The target was a transglycosylase from Clostridium, of which the sequence used here may represent a single domain. Its binding site spanned a helical surface and the strands and loops beside it, mixing methionines and aromatic rings with polar and basic side chains.

Target sequence: MKVYCDKCNKEFEINLLVEKVKGDVRRVYFKCPGCNTKYTSYYLNNKIEQRQLKMQKLMSNSAKLYVGSEKYLKNIEKLKNLTEENRVDMKRLKEMFGE

The starting binder was a nanobody (VHH), numbered here sequentially along its chain: QVQLVESGGGLVQAGGSLRLSCAASESISIFYILGWFRQAPGPEREFVATIDSVFGNKYYRNSVKGRFTISRDNAKNTVYLQMNNMKPEDTAVYYCAAGLSLRIGSSDGYDYWGQGTQVTVSS

Modelled complex:
């Protein structure tokens, strides 16, 4: 995915990098290769990553089900809840450790 | 499986506007990233726009920035692409995409794709 830098106007491919912030908190970011400006994409901790693994497994299982079946609908509802929990936690981490 | 269906494509004069819609079969709130891609005649599908649902950041291909706007309406399970000041080079099949991945910088972060809607810009 190509974007452009809003500081130096260079077009580049996003390459995500990870840095430790504090404890289990990590910042995911990318840099413009032209001017080295840093762009923070999101924050992670171990809890968020564990939910992401659950979500991936749940999606894989849901692909094997009839759309609209009871099991399928329960899985979609679980996905919505896990995604929202991660959204809340990522916003909290940004508030705590945001640059 | 989640399905995405694009609509709103068609023929438009250069300088004109179109609004594409992408209806999802499930709540779009389950996705971290929602995007639009396009394919002109040829093998390569190119990035157009993406919106993340965590912080609301929007990313655009350089050639469409300032002319195109991606948005979402969670209540309607719909993603939009407003295309203004259209040019002949915008002629392509436009695809809606959605992903559960947090990898916003990669096309492999999109798990679901629509079947596409044709947009043709006449000079």
């Amino acid at each position: 995915m190509k974007v452009y830098c809003d500081k130096c106007n260079k077009e580049f491919e996003i390459n995500l990098l990870v840095e430790k912030v504090k404890g289990d908190v990590r910042r995911v970011y990318f840099k413009c290769p032209g001017c080295n400006t840093k762009y923070t994409s999101y924050y992670l901790n171990n809890k968020i990553e564990q939910r992401q693994l659950k979500m991936q497994k749940l999606m894989s299982n849901s692909a094997k089900l009839y759309v609209g079946s009871e099991k399928y609908l329960k899985n979609i509802e679980k996905l919505k809840n896990l995604t929202e929990e991660n959204r809340v936690d990522m916003k909290r981490l940004k508030e705590m450790f945001g640059e | 499986q989640v399905q995405l269906v694009e609509s709103g494509g068609g023929l438009v004069q250069a300088g004109g506007s179109l609004r594409l819609s992408c209806a999802a079969s499930e709540s779009i709130s389950i996705f971290y990233i929602l995007g639009w891609f396009r394919q002109a005649p040829g093998p390569e599908r190119e990035f157009v726009a993406t919106i993340d649902s965590v912080f609301g950041n929007k990313y655009y291909r350089n050639s469409v920035k300032g002319r195109f706007t991606i948005s979402r309406d969670n209540a309607k399970n719909t993603v939009y692409l407003q295309m203004n000041n259209m040019k002949p080079e915008d002629t392509a099949v436009y695809y809606c995409a959605a992903g559960l991945s947090l990898r916003i910088g990669s096309s492999d972060g999109y798990d679901y794709w629509g079947q596409g809607t044709q947009v043709t810009v006449s000079s």

Every structure and outcome described below was computed, and none rests on a binding measurement. Each mutant was made from the current lead, meaning the best design at that point, and was compared with it. Swaps always refer to the nanobody.

S106Y, in CDR3, was predicted to be deleterious. Ser106 had made no lasting contact with the target, and the tyrosine mutant could not be placed reliably in the complex. No lost serine contact accounted for this result, and the starting design remained the lead.

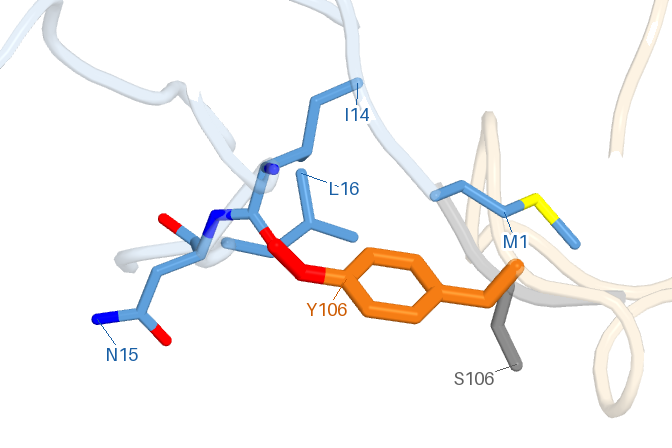
S106Y near target Met1, Ile14, Asn15 and Leu16, with the old side chain in gray, the new one in orange and target residues in blue. In every panel, a dashed line is a polar contact in that particular model; the text goes by what most predictions agree on, which may be fewer bonds.

S101N, also in CDR3, came out behind in the prediction. Ser101 had only grazed target Gln52, and with asparagine the binding mode became uncertain. The larger amide may have been awkward to accommodate, although so faint a contact offered little explanation.

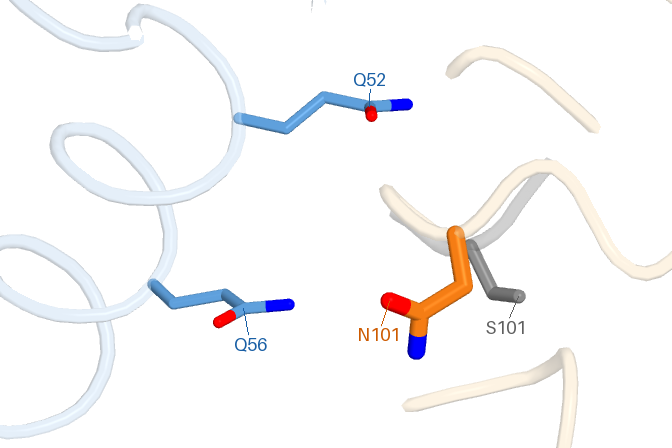
S101N with target Gln52 and Gln56.

The CDR1 swap Y32G ranked worse. Tyr32 had hydrogen-bonded to target Gln52 and Asn86 while lying against Met55, Thr83 and Asn86. Glycine offers neither a ring nor a hydroxyl, and their removal probably explained why no dependable complex was obtained.

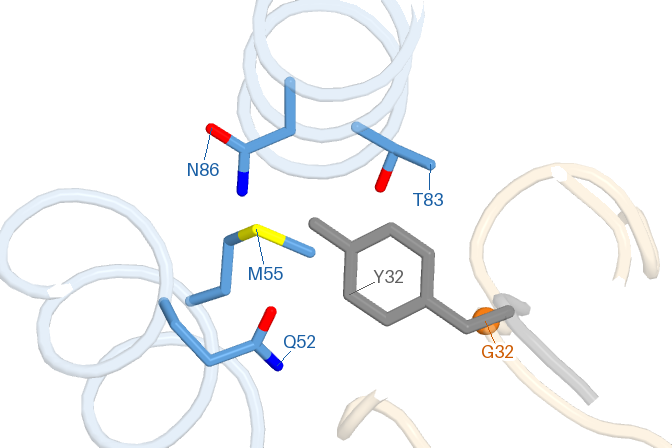
Y32G with target Gln52, Met55, Thr83 and Asn86.

The double mutant V54S/Y112F was predicted to be damaging. Val54 in CDR2 had rested against target Arg87 and Met90, and Tyr112 in CDR3 against Met59, but the mutant had no well-defined placement. Serine gave up nonpolar surface and phenylalanine a hydroxyl, and their effects could not be separated.

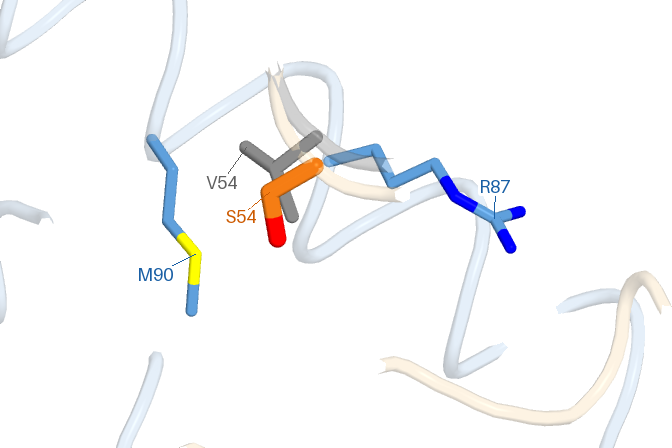
V54S with target Arg87 and Met90.

Y32R/S53R also fell behind in the prediction. It removed the Tyr32 ring together with Ser53 of CDR2, which had hydrogen-bonded to target Arg87 through both backbone and side chain. The resulting complex was uncertain. Long, positive side chains plausibly suited the surroundings of Arg87 poorly, though the loss of the tyrosine might have sufficed.

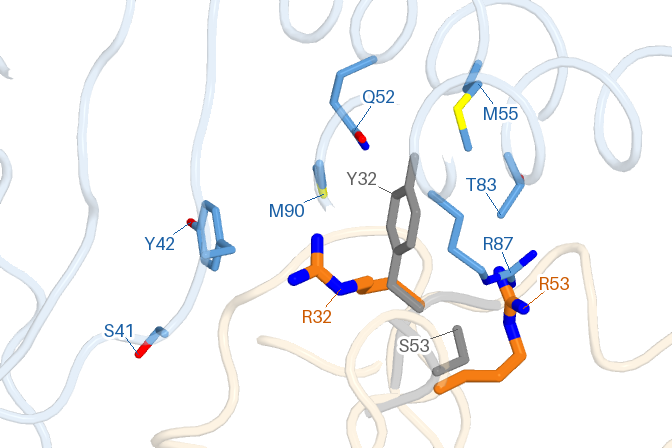
Y32R/S53R, overlaid on the earlier design's pose, with target Tyr42, Gln52, Met55, Thr83, Arg87 and Met90.

S53T was predicted to be beneficial and became the current lead. Threonine kept the hydrogen bonds that serine had made to target Arg87, and elsewhere the binder's Arg103 came to rest against target Leu16. Since the local contacts were unchanged, the gain may have come from the branched side chain steadying CDR2 while preserving the hydroxyl.

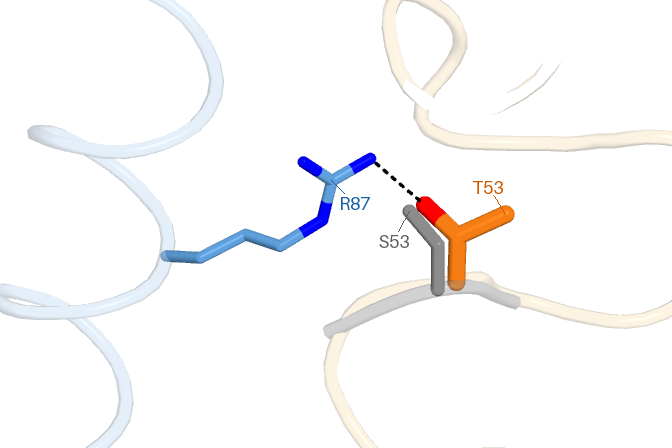
S53T with target Arg87.

E26D/F55K ranked far worse than this lead. Glu26 in CDR1 had hydrogen-bonded to target Tyr72 and lain against it and Ile76, while Phe55 in CDR2 had nestled among Tyr42, Met90, Lys91 and Lys94. The mutant could not be positioned with confidence. Aspartate shortened the reach of the acid, and lysine replaced a ring with a positive charge beside the target's own lysines, so either could have been responsible.

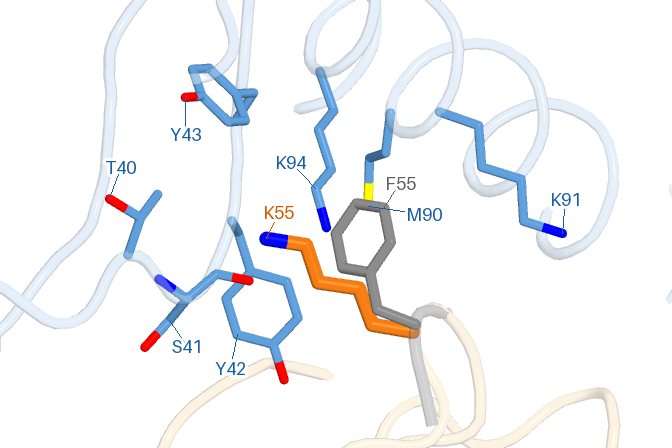
F55K, overlaid on the earlier design's pose, with target Tyr42, Met90, Lys91 and Lys94.

The CDR2 pair D52H/Y59N was predicted to be strongly deleterious. Asp52 had no persistent partner on the target, whereas Tyr59 had leaned on target Phe30. No trustworthy arrangement emerged for the mutant. Loss of the aromatic contact was one likely cause, but histidine might equally have disturbed the loop.

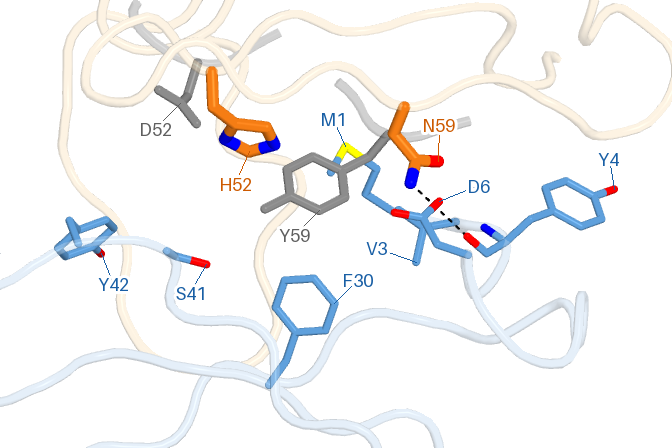
D52H/Y59N with target Met1, Val3, Phe30, Ser41 and Tyr42.

With I30V, in CDR1, the design came out behind in the prediction. Valine retained the backbone hydrogen bond to target Thr83 and the contact with Lys80, but no longer reached Leu79. A new contact between the binder's Gln1 and target Ala63 evidently did not compensate, suggesting that the extra carbon of isoleucine helped to fill the space along this helix.

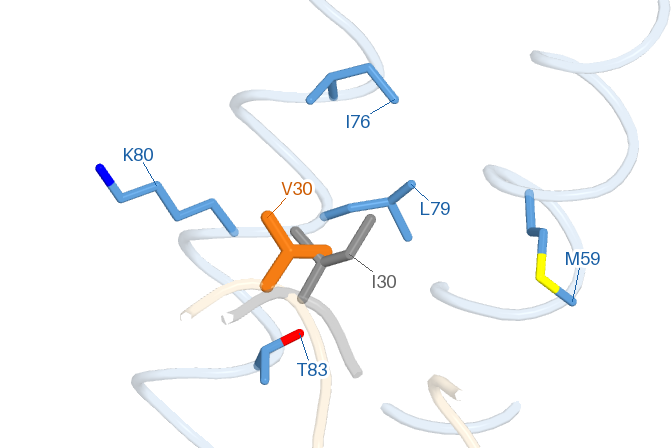
I30V with target Ile76, Leu79, Lys80 and Thr83.

T53S/I104V ranked worse as well. The restored serine still hydrogen-bonded to target Arg87. In CDR3, Ile104 had brushed Met1, Leu16, Phe30 and Ser41, whereas valine skimmed only Met1 and Leu16. The binder's Ser27 also lost contact with target Lys80, and its Arg72 approached the like-charged Arg87. The result agreed with the earlier preference for threonine, leaving the valine's share unclear.

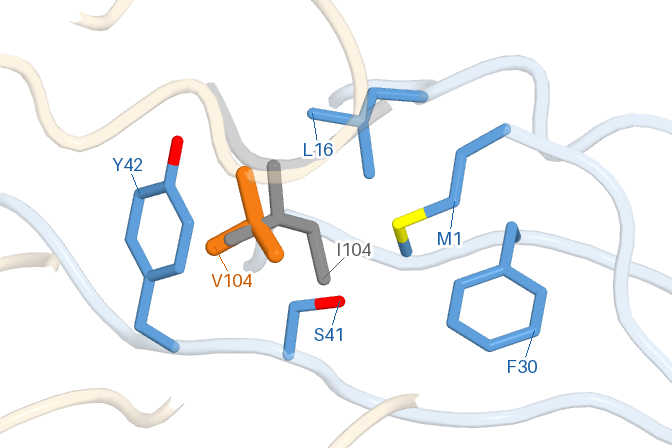
I104V with target Met1, Leu16, Phe30 and Ser41.

Y32D was predicted to be severely damaging. In the current lead, Tyr32 touched target Met90 in addition to Gln52, Met55, Thr83 and Asn86, and with aspartate the binding mode was unresolved. A short, charged side chain presumably could neither span the distance to the tyrosine's hydrogen-bond partners nor sit comfortably beside the methionines.

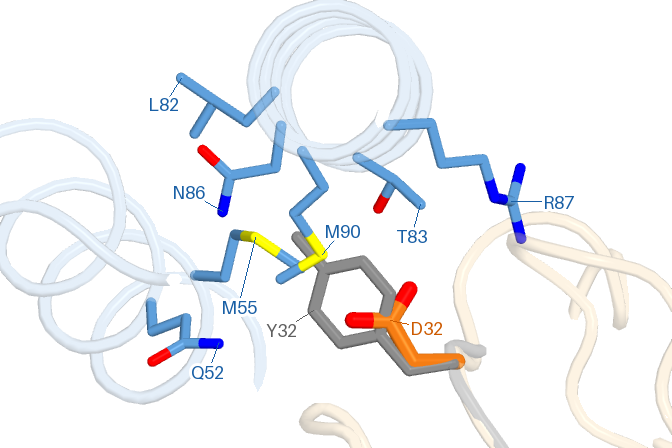
Y32D with target Gln52, Met55, Thr83, Asn86 and Met90.

Y32S/F55M came out behind the lead in the prediction. Ser32 kept only a glancing contact with target Gln52, and Met55 of the binder held on to Met90 and Lys94 but not Tyr42 or Lys91. Leu100 lost its backbone hydrogen bond to Gln52, Arg103 left Leu16, and the binder's Arg72 again neared Arg87. Both swaps thinned the interface, consistent with a need for rings, although neither was isolated here.

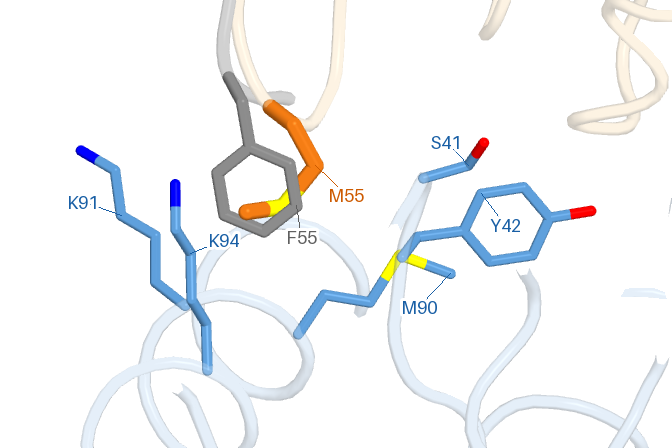
F55M with target Tyr42, Met90, Lys91 and Lys94.

The conservative swap V54L ranked worse. Leucine met target Arg87 and Met90 just as valine had, but the backbone hydrogen bond from Phe31 to Arg87 disappeared, as did the contacts of Ser27 with Lys80 and Arg103 with Leu16. The longer side chain may have nudged the nanobody out of its close fit.

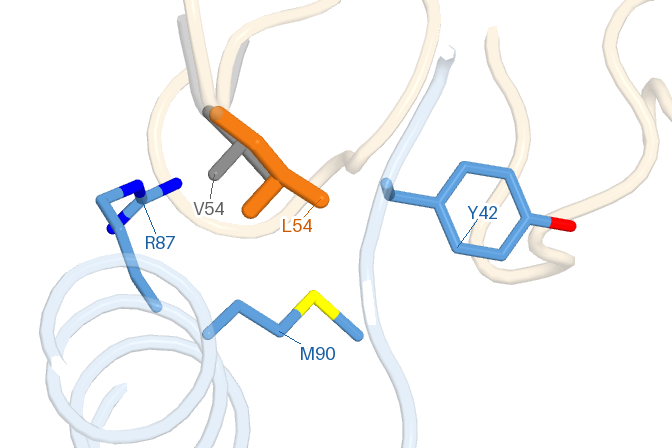
V54L with target Tyr42, Arg87 and Met90.

S29D, in CDR1, was predicted to be advantageous and was carried forward. Aspartate preserved the backbone hydrogen bond to target Arg87 and added contact with Lys80. A negative charge probably complemented this basic stretch of helix, although no salt bridge was seen.

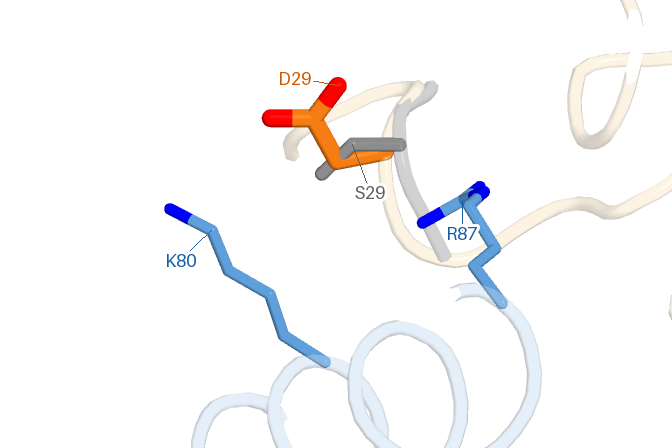
S29D with target Lys80 and Arg87.

F55Y/S106Y came out ahead in the prediction and became the current lead. Tyr55 kept the contacts of phenylalanine, added target Ser41, and hydrogen-bonded to the backbone of Tyr43 and Met90. Tyr106, where serine had been idle, lay against target Leu16 and hydrogen-bonded to its backbone. Elsewhere, Tyr32 picked up Met90 and Leu102 picked up Gln52, while Asp29 lost Lys80. Because S106Y alone had ranked worse in the starting design, any benefit from it apparently depended on Tyr55 or the swaps adopted in between.

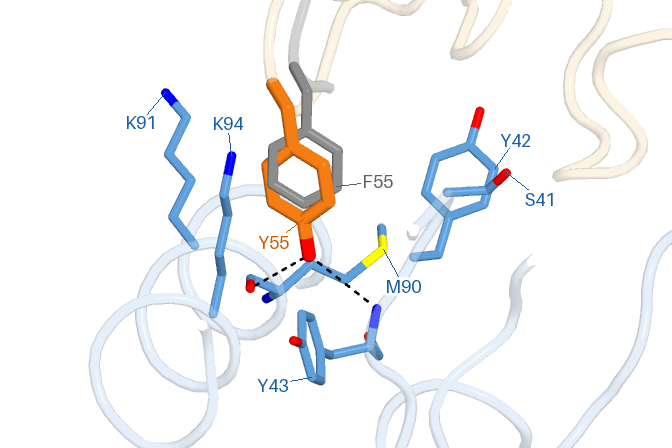
F55Y with target Ser41, Tyr42, Tyr43, Met90, Lys91 and Lys94.

The CDR3 pair S107T/Y112L ranked better and was retained. Neither serine nor threonine at position 107 engaged the target consistently, and Leu112 rested on target Met59 as tyrosine had. The binder's Gln1 gained contact with Ala63 and Ile30 with Leu79, while Leu102 exchanged Gln52 for Leu44 and Asp111 left Met59. These shifts suggested a subtle reseating of the nanobody that could not be assigned to either swap.

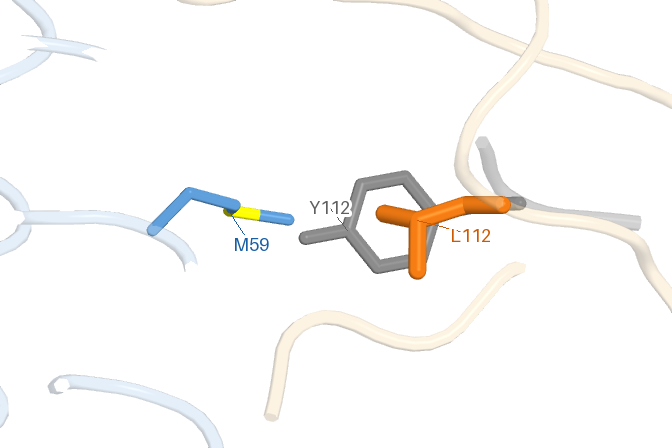
Y112L with target Met59.

This last mutant was the best design overall. It carried S29D/S53T/F55Y/S106Y/S107T/Y112L, ranked far better than the start and had a confidently predicted interface.

Final sequence: QVQLVESGGGLVQAGGSLRLSCAASESIDIFYILGWFRQAPGPEREFVATIDTVYGNKYYRNSVKGRFTISRDNAKNTVYLQMNNMKPEDTAVYYCAAGLSLRIGYTDGYDLWGQGTQVTVSS

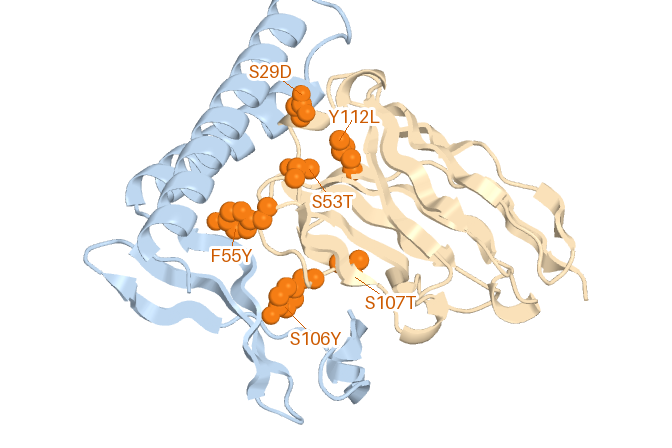
The whole final complex, with the target in pale blue, the binder in pale orange and side chains that differ from the start as orange spheres.

Taken together, the predictions favored a binder with tyrosines at positions 32 and 55, each combining broad packing with hydrogen bonds. Tyr32 joined target Gln52 and Asn86 across a partly nonpolar surface, and Tyr55 lay among Tyr42, Met90, Lys91 and Lys94 while bonding to the target backbone. Between them, target Arg87 was held by the backbone of binder residues 29, 31 and 53 and by a small hydroxyl side chain at 53, preferably threonine. An acid was favored at 29, near the basic helix.

Nonpolar positions called for a closely matched size, with isoleucine at 30 reaching target Leu79 and compact valine at 54 beside Arg87 and Met90. The best design also set Leu100 and Leu112 against target Met59, Leu102 against Tyr42, Leu44 and Met90, and Tyr106 against Leu16, though the last was favored only alongside other swaps. Glu26 and Tyr59 appeared worth keeping, on the evidence of double mutants alone. The predictions argued against small or charged replacements for Tyr32, loss of the ring at 55, shortening Ile30, lengthening Val54 and asparagine at 101. Less directly, they also argued against bringing positive charge toward the target's Arg87, Lys91 and Lys94.